# Substitutions in a nanobody against a KTSC domain-containing protein

Target, a KTSC domain-containing protein (possibly one domain of it): MNPIDLVVTVCALLSPATCEEQHLVFNYAGSPTQCAMAAPPYIAQWVGDHPKWQAVRWRCEYPHPNDKA

Starting nanobody (VHH): QVQLQESGGGLVQPGGSLRLSCAASGFTFNLVKMSWVRQAPGEGREWVSSIRWSDGKAYYDDSVKGRFTIARDNVKNTLYLLMDSLKSDDTAVYYCTTTVPNAARPRYDPVWGQGTQVTVSS

The predicted pose of the binder on its target:
């Protein structure tokens, strides 16, 4: 079992050109494709706790040792 | 295709009350969050309030806490903003906004209504 990185691009509600990537890293038994299909509930939790931000897009990938942000 | 339509704006005296509605039409399940944003003439847009659609957890800008209440009706897919103790500083066009899932890709697209005017004047 390896950790998986759900990478969500979030942009400011009132400045849509201001965007960043949020990394939601967790242990996951499935593939990145399965993760991407199952992602909406996790994204909804983050977005709901951050009222001035909106999610725009996402992907899942296996994290790289040197690619932690 | 999801469309948002605001209503309930108008002219009111200071200290008065209004209820804004935002009806969501089209393909609307999987809503995540809805927000109210306002813009006064000659000013930038200002976030007012948001509600998490799944459980109704509400957030407010400090300038409206205790005076405004955001609410939702899951059955009618309608967002409300109950505004009490209105002040002249609340004069603005009020917009509702959300993001909806893209049919083809793992992303969301923003949707905005056309706005409803609220005017608070003595």
């Amino acid at each position: 079992m390896n950790p998986i990185d759900l990478v969500v691009t979030v942009c400011a509600l009132l400045s849509p050109a201001t965007c960043e990537e949020q990394h939601l890293v967790f242990n996951y038994a499935g593939s990145p494709t399965q993760c991407a299909m199952a992602a909406p509930p996790y994204i909804a939790q983050w977005v709901g706790d951050h009222p001035k931000w909106q999610a725009v897009r996402w992907r899942c990938e296996y994290p790289h040792p040197n690619d932690k942000a | 295709q999801v469309q948002l339509q605001e209503s309930g704006g108008g002219l009111v005296q200071p200290g008065g009350s209004l209820r804004l509605s935002c009806a969501a039409s089209g393909f609307t399940f999987n809503l995540v969050k809805m927000s109210w944003v306002r813009q006064a003439p000659g000013e930038g847009r200002e976030w007012v309030s948001s509600i998490r659609w799944s459980d109704g957890k509400a957030y407010y800008d400090d300038s409206v806490k205790g005076r405004f209440t955001i609410a939702r009706d899951n059955v009618k897919n309608t967002l409300y903003l109950l505004m009490d103790s209105l002040k002249s500083d609340d004069t603005a066009v009020y917009y509702c906004t959300t993001t909806v899932p893209n049919a083809a890709r793992p992303r969301y697209d923003p949707v905005w209504g056309q706005g409803t005017q609220v005017t608070v004047s003595s």

The target site comprised a helical stretch around Ala44 and Val47, a loop from His50 to Lys52, a strand from Trp53 to Trp58, and a separate loop carrying Leu14. The binder's CDR1 and CDR2 met the helix and adjoining loop, CDR3 ran along the strand, and the framework touched both loops. Numbering is sequential along each chain, without an antibody scheme.

All structures and binding effects here were computed, and none was measured. Each mutant was made from and compared with the incumbent, the best design up to that point.

## The target strand and the loop before it

Changing threonine 99 to valine in CDR3 left predicted binding about the same. These similarly shaped side chains both rested against target Gln54, suggesting that the hydroxyl mattered little. Binder Trp47 picked up target Leu13, but the starting design remained the incumbent.

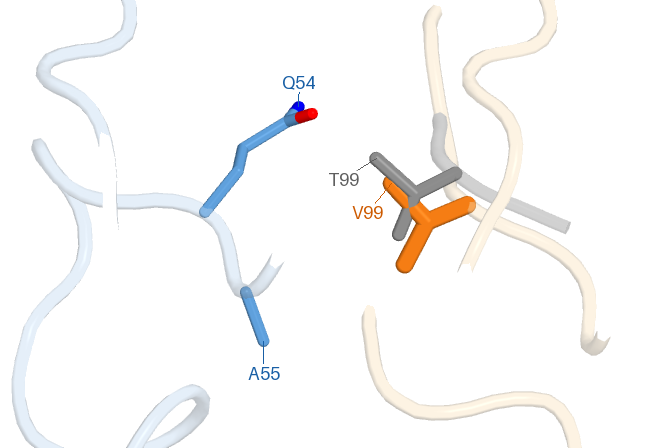
Threonine 99 to valine beside target Gln54 and Ala55, with the old side chain gray, the new one orange and target residues blue. Dashes in these pictures mark polar contacts in a single prediction; a bond that most other predictions lack is treated as absent in the text.

Lysine 33 to glutamate, in CDR1, was predicted to weaken binding greatly. The lysine had lain against target Val47 and hydrogen-bonded to the backbone of His50, Pro51 and Trp53. The mutant could not be placed reliably, but backbone carbonyls that suit an ammonium group would plausibly repel a carboxylate.

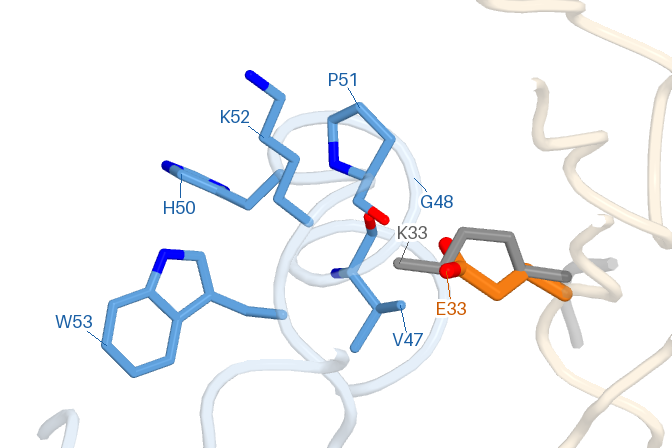
Lysine 33 to glutamate, with target Val47, His50, Pro51 and Trp53.

Combining threonine 99 to asparagine with tyrosine 108 to isoleucine, both in CDR3, gave a poorer predicted binder. Tyr108 had contacted target Ile43, Ala55 and Trp58 while pairing its backbone with Val56. Losing that ring may have hurt, although with no dependable model and two substitutions, the cause stayed open.

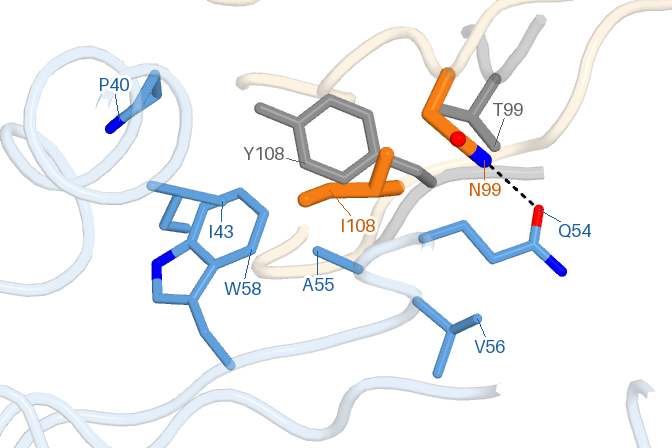
Threonine 99 to asparagine and tyrosine 108 to isoleucine, with target Ile43, Gln54 and Trp58.

Lysine 33 to phenylalanine plus tyrosine 108 to phenylalanine was predicted to weaken binding. Phe108 kept the tyrosine's contacts and added packing against target Val56. Phe33 touched target Val47, Gly48 and Pro51 but made no hydrogen bonds to the loop. Position 33 seemed the likelier cause, though it was not isolated.

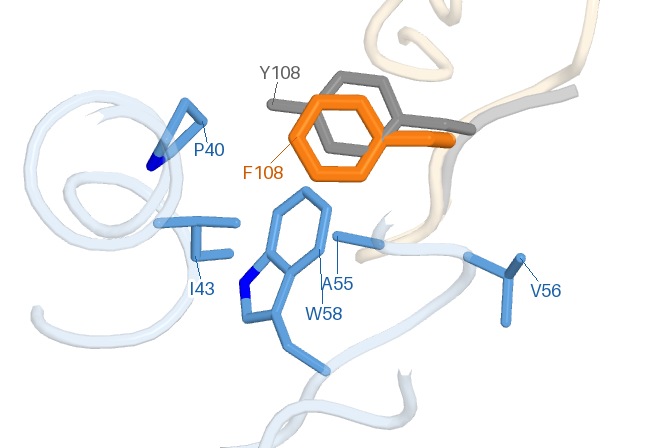
Tyrosine 108 to phenylalanine among target Ile43, Ala55, Val56 and Trp58.

The mutant carrying lysine 33 to tyrosine and tyrosine 108 to tryptophan was a poorer predicted binder. Both side chains grew, so crowding at the target's loop or strand was possible, but the modelled complex was too uncertain to tell.

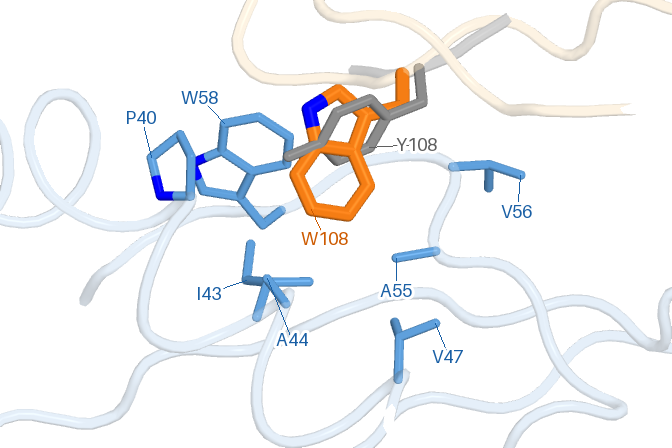
Tyrosine 108 to tryptophan, with target Ile43, Val47, Ala55 and Trp58.

Leucine 31 to threonine with lysine 33 to leucine, both in CDR1, made little difference to predicted binding and was not kept. Leu31 had lacked a steady partner, and Thr31 only grazed target Ala44. Leu33 met target Pro51 without the lysine's hydrogen bonds, while binder Val32 lost target Ala44 and Val47. Those hydrogen bonds thus appeared dispensable.

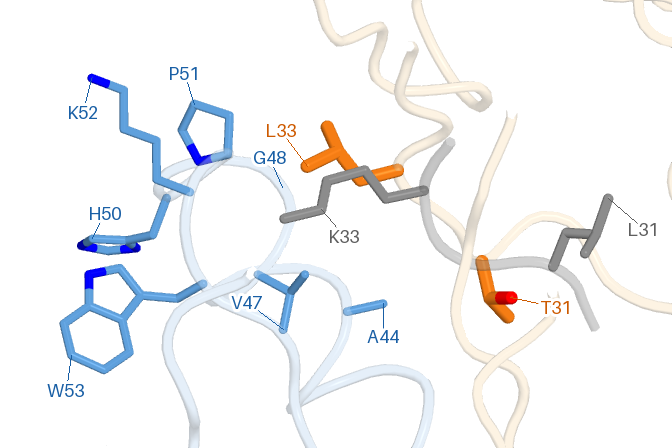
Leucine 31 to threonine and lysine 33 to leucine, with target Ala44, Val47 and Pro51.

In CDR3, proline 106 to lysine together with arginine 107 to glutamate was predicted to strengthen binding, and this mutant became the incumbent. Lys106 retained the packing and backbone hydrogen bond with target Trp58 and also reached Ala36. Arg107 had lain against target Arg57, whereas Glu107 only brushed the strand. Binder Pro101 gained target Pro40 and Trp58, and binder Tyr108 added packing against target Val56. Relief of repulsion between the arginines or a loop freed from proline could have helped, but neither substitution was tested alone.

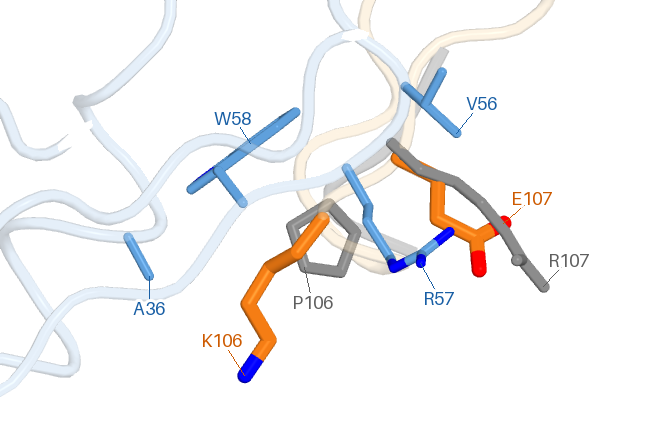
Proline 106 to lysine and arginine 107 to glutamate, with target Ala36, Arg57 and Trp58.

## Around target Pro51 and Trp58

Tyrosine 59 to phenylalanine, in CDR2, gave an equivalent predicted binder, so the incumbent stood. The hydrogen bonds to target Asp49 and the Gly48 backbone disappeared, while the ring sat against Asp49 and Pro51. The hydroxyl apparently added little, perhaps because water could satisfy the same partners.

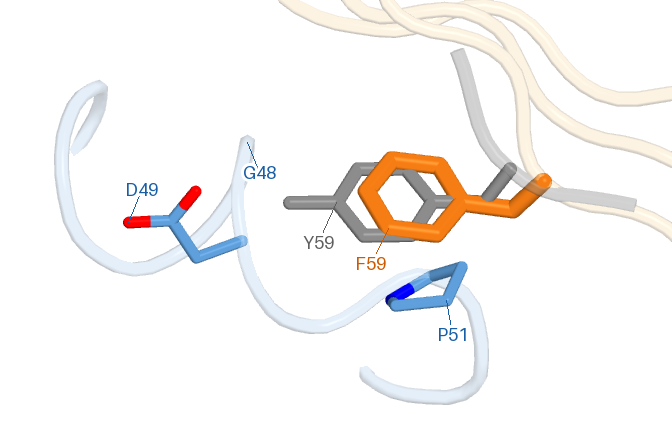
Tyrosine 59 to phenylalanine beside target Gly48, Asp49 and Pro51.

Changing lysine 33 to tryptophan was predicted to weaken binding. The indole kept only the contact with target Val47. Binder Val37 also lost target Leu14, and binder Arg52 lost target Gly48, as though the bulky ring had nudged the nanobody out of position.

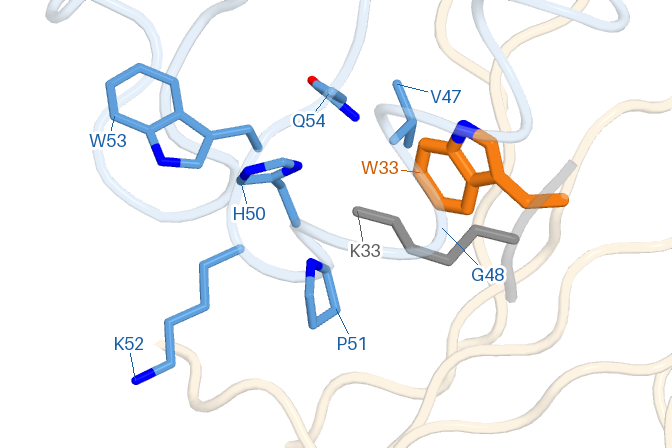
Lysine 33 to tryptophan, with target Val47, Gly48, Pro51 and Trp53.

Tyrosine 108 to isoleucine, this time alone, produced a far poorer predicted binder. No trustworthy arrangement emerged for it. The tyrosine had spanned target Ile43 on the helix and Ala55, Val56 and Trp58 on the strand, a space that a shorter, branched side chain probably could not fill.

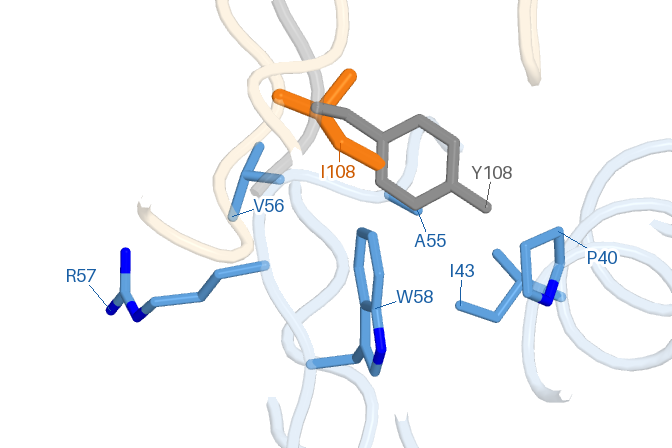
Tyrosine 108 to isoleucine, with target Ile43, Ala55, Val56 and Trp58.

Pairing valine 32 to leucine in CDR1 with tyrosine 59 to phenylalanine was predicted to weaken binding. Leu32 still touched target Ala44 and Val47, and Phe59 lay against target Gly48, Asp49 and Pro51, but binder Pro101 lost target Pro40 and Trp58. Since Phe59 alone had been neutral, the larger Leu32 was the likelier problem.

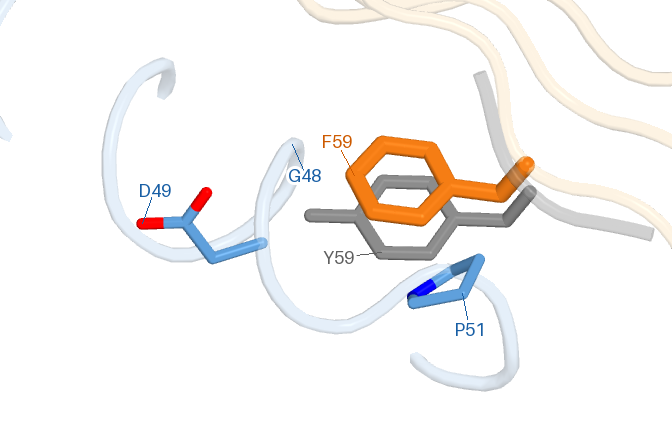
Tyrosine 59 to phenylalanine, with target Gly48, Asp49 and Pro51.

Serine 50 to threonine in CDR2, with tyrosine 108 to valine, made a much poorer predicted binder. Thr50 sat more firmly against target Pro51. Val108 held the target strand, including its backbone bond, but no longer reached Ile43. Binder Tyr59 lost its hydrogen bonds, and binder Thr99 left target Gln54. This fitted a need for a ring at 108, although Thr50 may have contributed.

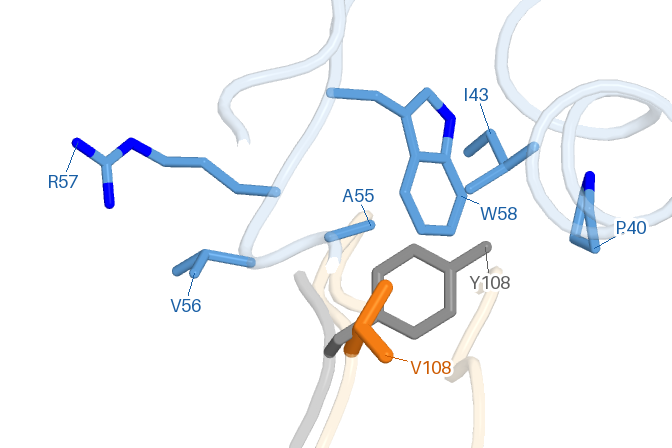
Tyrosine 108 to valine, with target Ile43, Ala55, Val56 and Trp58.

Proline 101 to tryptophan, in CDR3, was predicted to weaken binding. The new ring touched target Trp58 but not Pro40, and binder Lys106 lost target Ala36 and Trp58, backbone bond included. A new salt bridge between binder Glu107 and target Arg57 did not offset what looked like a displaced loop.

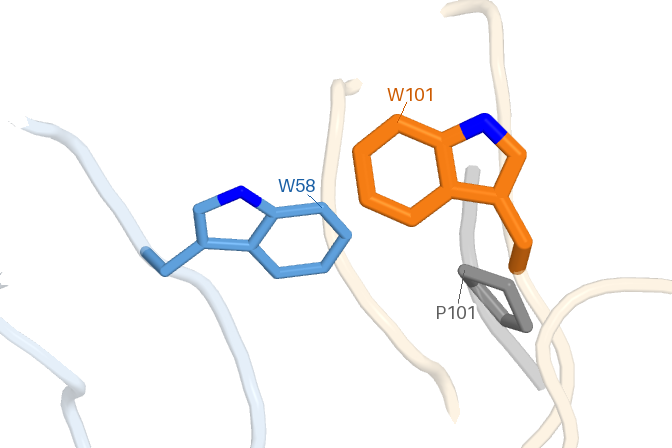
Proline 101 to tryptophan beside target Trp58, with the old binder laid onto the new pose.

With lysine 33 to valine and serine 50 to proline, the nanobody was a poorer predicted binder. Val33 touched only target Pro51, while binder Pro50 and Trp47 met target Leu13. Binder Val37 lost target Leu14, binder Arg52 its salt bridge to target Asp49, and binder Tyr59 its bond to target Gly48. Proline may have distorted the base of CDR2, but the two effects could not be separated.

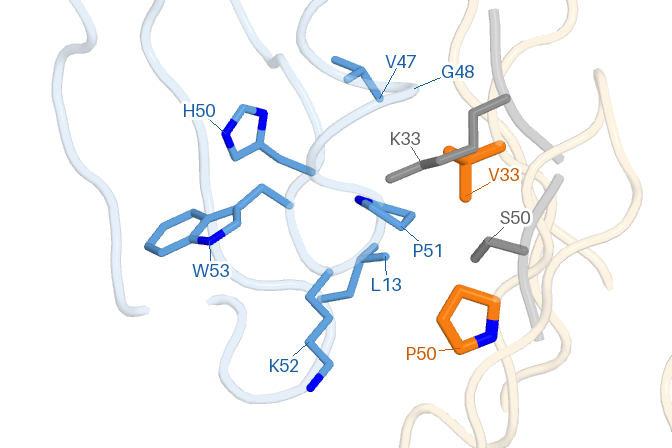
Lysine 33 to valine and serine 50 to proline, with target Leu13, Val47 and Pro51.

## The helical surface near target Pro40

Alanine 103 to leucine, in CDR3, was predicted to strengthen binding greatly and was carried forward in the new incumbent. Alanine had only skimmed target Met37 and Trp58, whereas leucine nestled against both and Pro40, probably burying more of this hydrophobic patch. Binder Leu31 gained target Pro40 and Pro41, and binder Lys33 added packing against target Pro51. In exchange, binder Val32 lost target Ala44, and binder Tyr59 its bond to target Gly48.

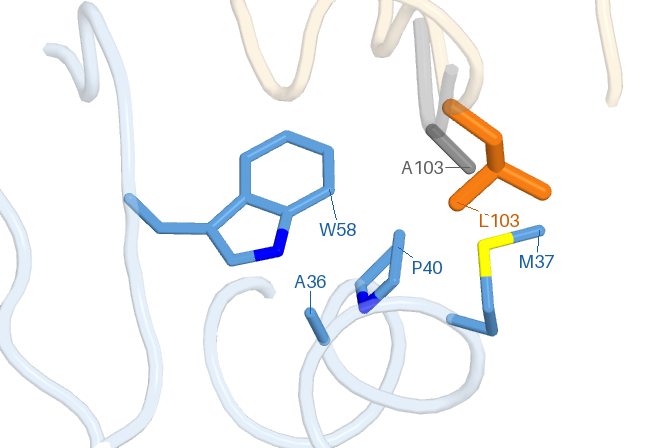
Alanine 103 to leucine among target Ala36, Met37, Pro40 and Trp58.

Leucine 31 to valine yielded a poorer predicted binder. Valine seemed too short to reach target Pro40 and Pro41 and found no consistent partner. Binder Val32 regained target Ala44, but binder Lys33 lost its packing against target Pro51.

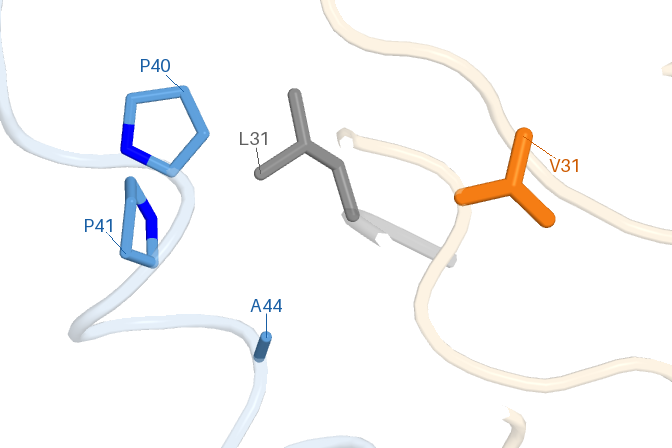
Leucine 31 to valine, with target Pro40, Pro41 and Ala44.

Changing lysine 106 to glycine was predicted to weaken binding. The backbone hydrogen bond to target Trp58 survived, but packing against Ala36 and Trp58 vanished. The side chain therefore seemed useful in itself, and glycine may also have loosened the loop.

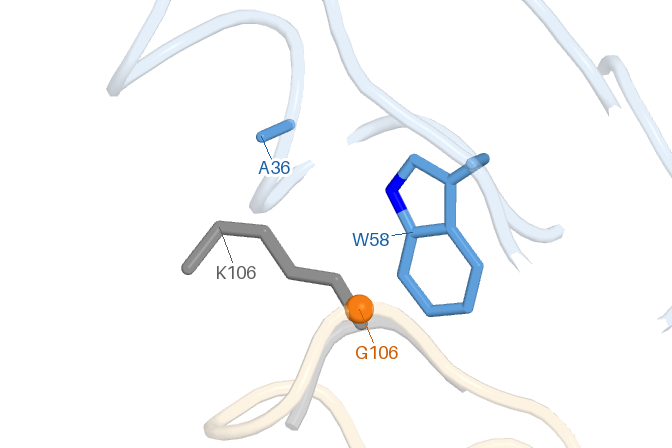
Lysine 106 to glycine beside target Ala36 and Trp58.

## The helix end at target Gly48

Lysine 33 to leucine, now alone, left predicted binding essentially unchanged, and the incumbent kept its lysine. Leucine preserved packing against target Val47 and Pro51 without the hydrogen bonds. Binder Val32 and Tyr59 recovered their earlier contacts, while binder Leu31 left the target prolines and binder Arg52 lost a bond to the target Gln45 backbone. These shifts may have cancelled out.

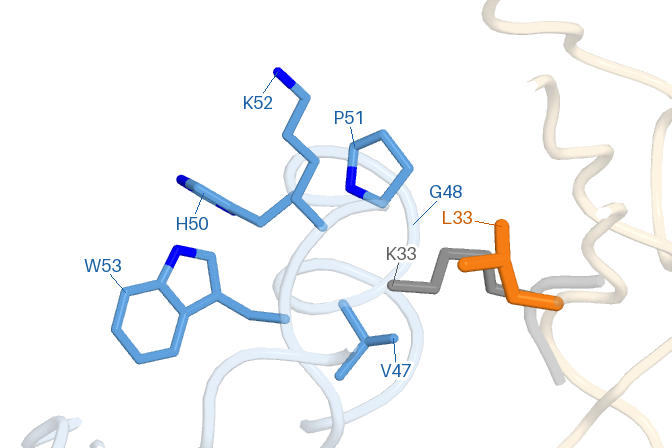
Lysine 33 to leucine, with target Val47, His50, Pro51 and Trp53.

Serine 50 to tyrosine plus tyrosine 59 to leucine was predicted to weaken binding sharply. Tyr50 lay against target Gly48 and Pro51 and bonded to the Gly48 backbone. Leu59 kept target Pro51 but lost Asp49, and binder Lys33 lost its packing against target Pro51. Crowding at 50 or the missing ring at 59 could have been responsible, though the contacts did not explain so large a drop.

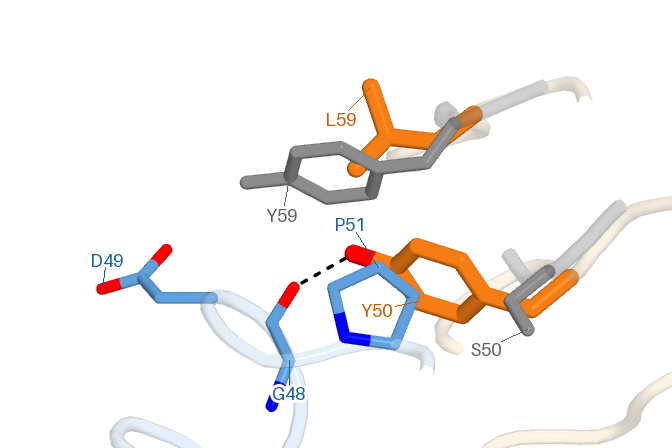
Serine 50 to tyrosine and tyrosine 59 to leucine, with target Gly48, Asp49 and Pro51.

## The whole interface

The best design overall carried alanine 103 to leucine, proline 106 to lysine and arginine 107 to glutamate. It was a far better predicted binder than the start, with a confidently modelled interface.

Final nanobody: QVQLQESGGGLVQPGGSLRLSCAASGFTFNLVKMSWVRQAPGEGREWVSSIRWSDGKAYYDDSVKGRFTIARDNVKNTLYLLMDSLKSDDTAVYYCTTTVPNLARKEYDPVWGQGTQVTVSS

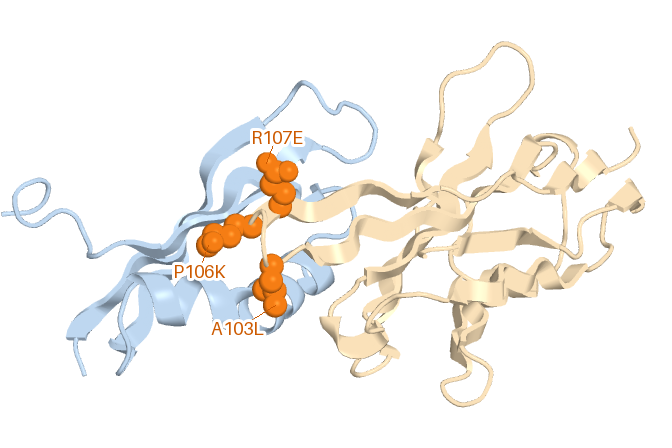
The final complex, with the target pale blue, the binder pale orange and side chains that differ from the start as orange spheres.

The predictions favored a CDR3 that covered the hydrophobic surface between the target's helix and strand. That meant leucine at 103 against target Met37, Pro40 and Trp58, proline at 101, and a tyrosine ring at 108 reaching target Ile43, with binder positions 106 and 108 making backbone bonds to the strand. Lys106 and Glu107 were favored as a pair, without needing a salt bridge to target Arg57.

In CDR1, the predictions favored leucine over valine at 31 once Leu103 was present, and either lysine or leucine at 33. In CDR2, the best design kept a small Ser50, an aromatic ring at 59 whose hydroxyl seemed optional, and Arg52 and Lys57 paired with target Asp49, although those two were never varied. The substitutions to avoid on this evidence were glutamate or tryptophan at 33, tryptophan at 101, glycine at 106 and branched aliphatic residues at 108. Larger side chains at 32 and 50 also looked unfavorable, but were seen only alongside other substitutions.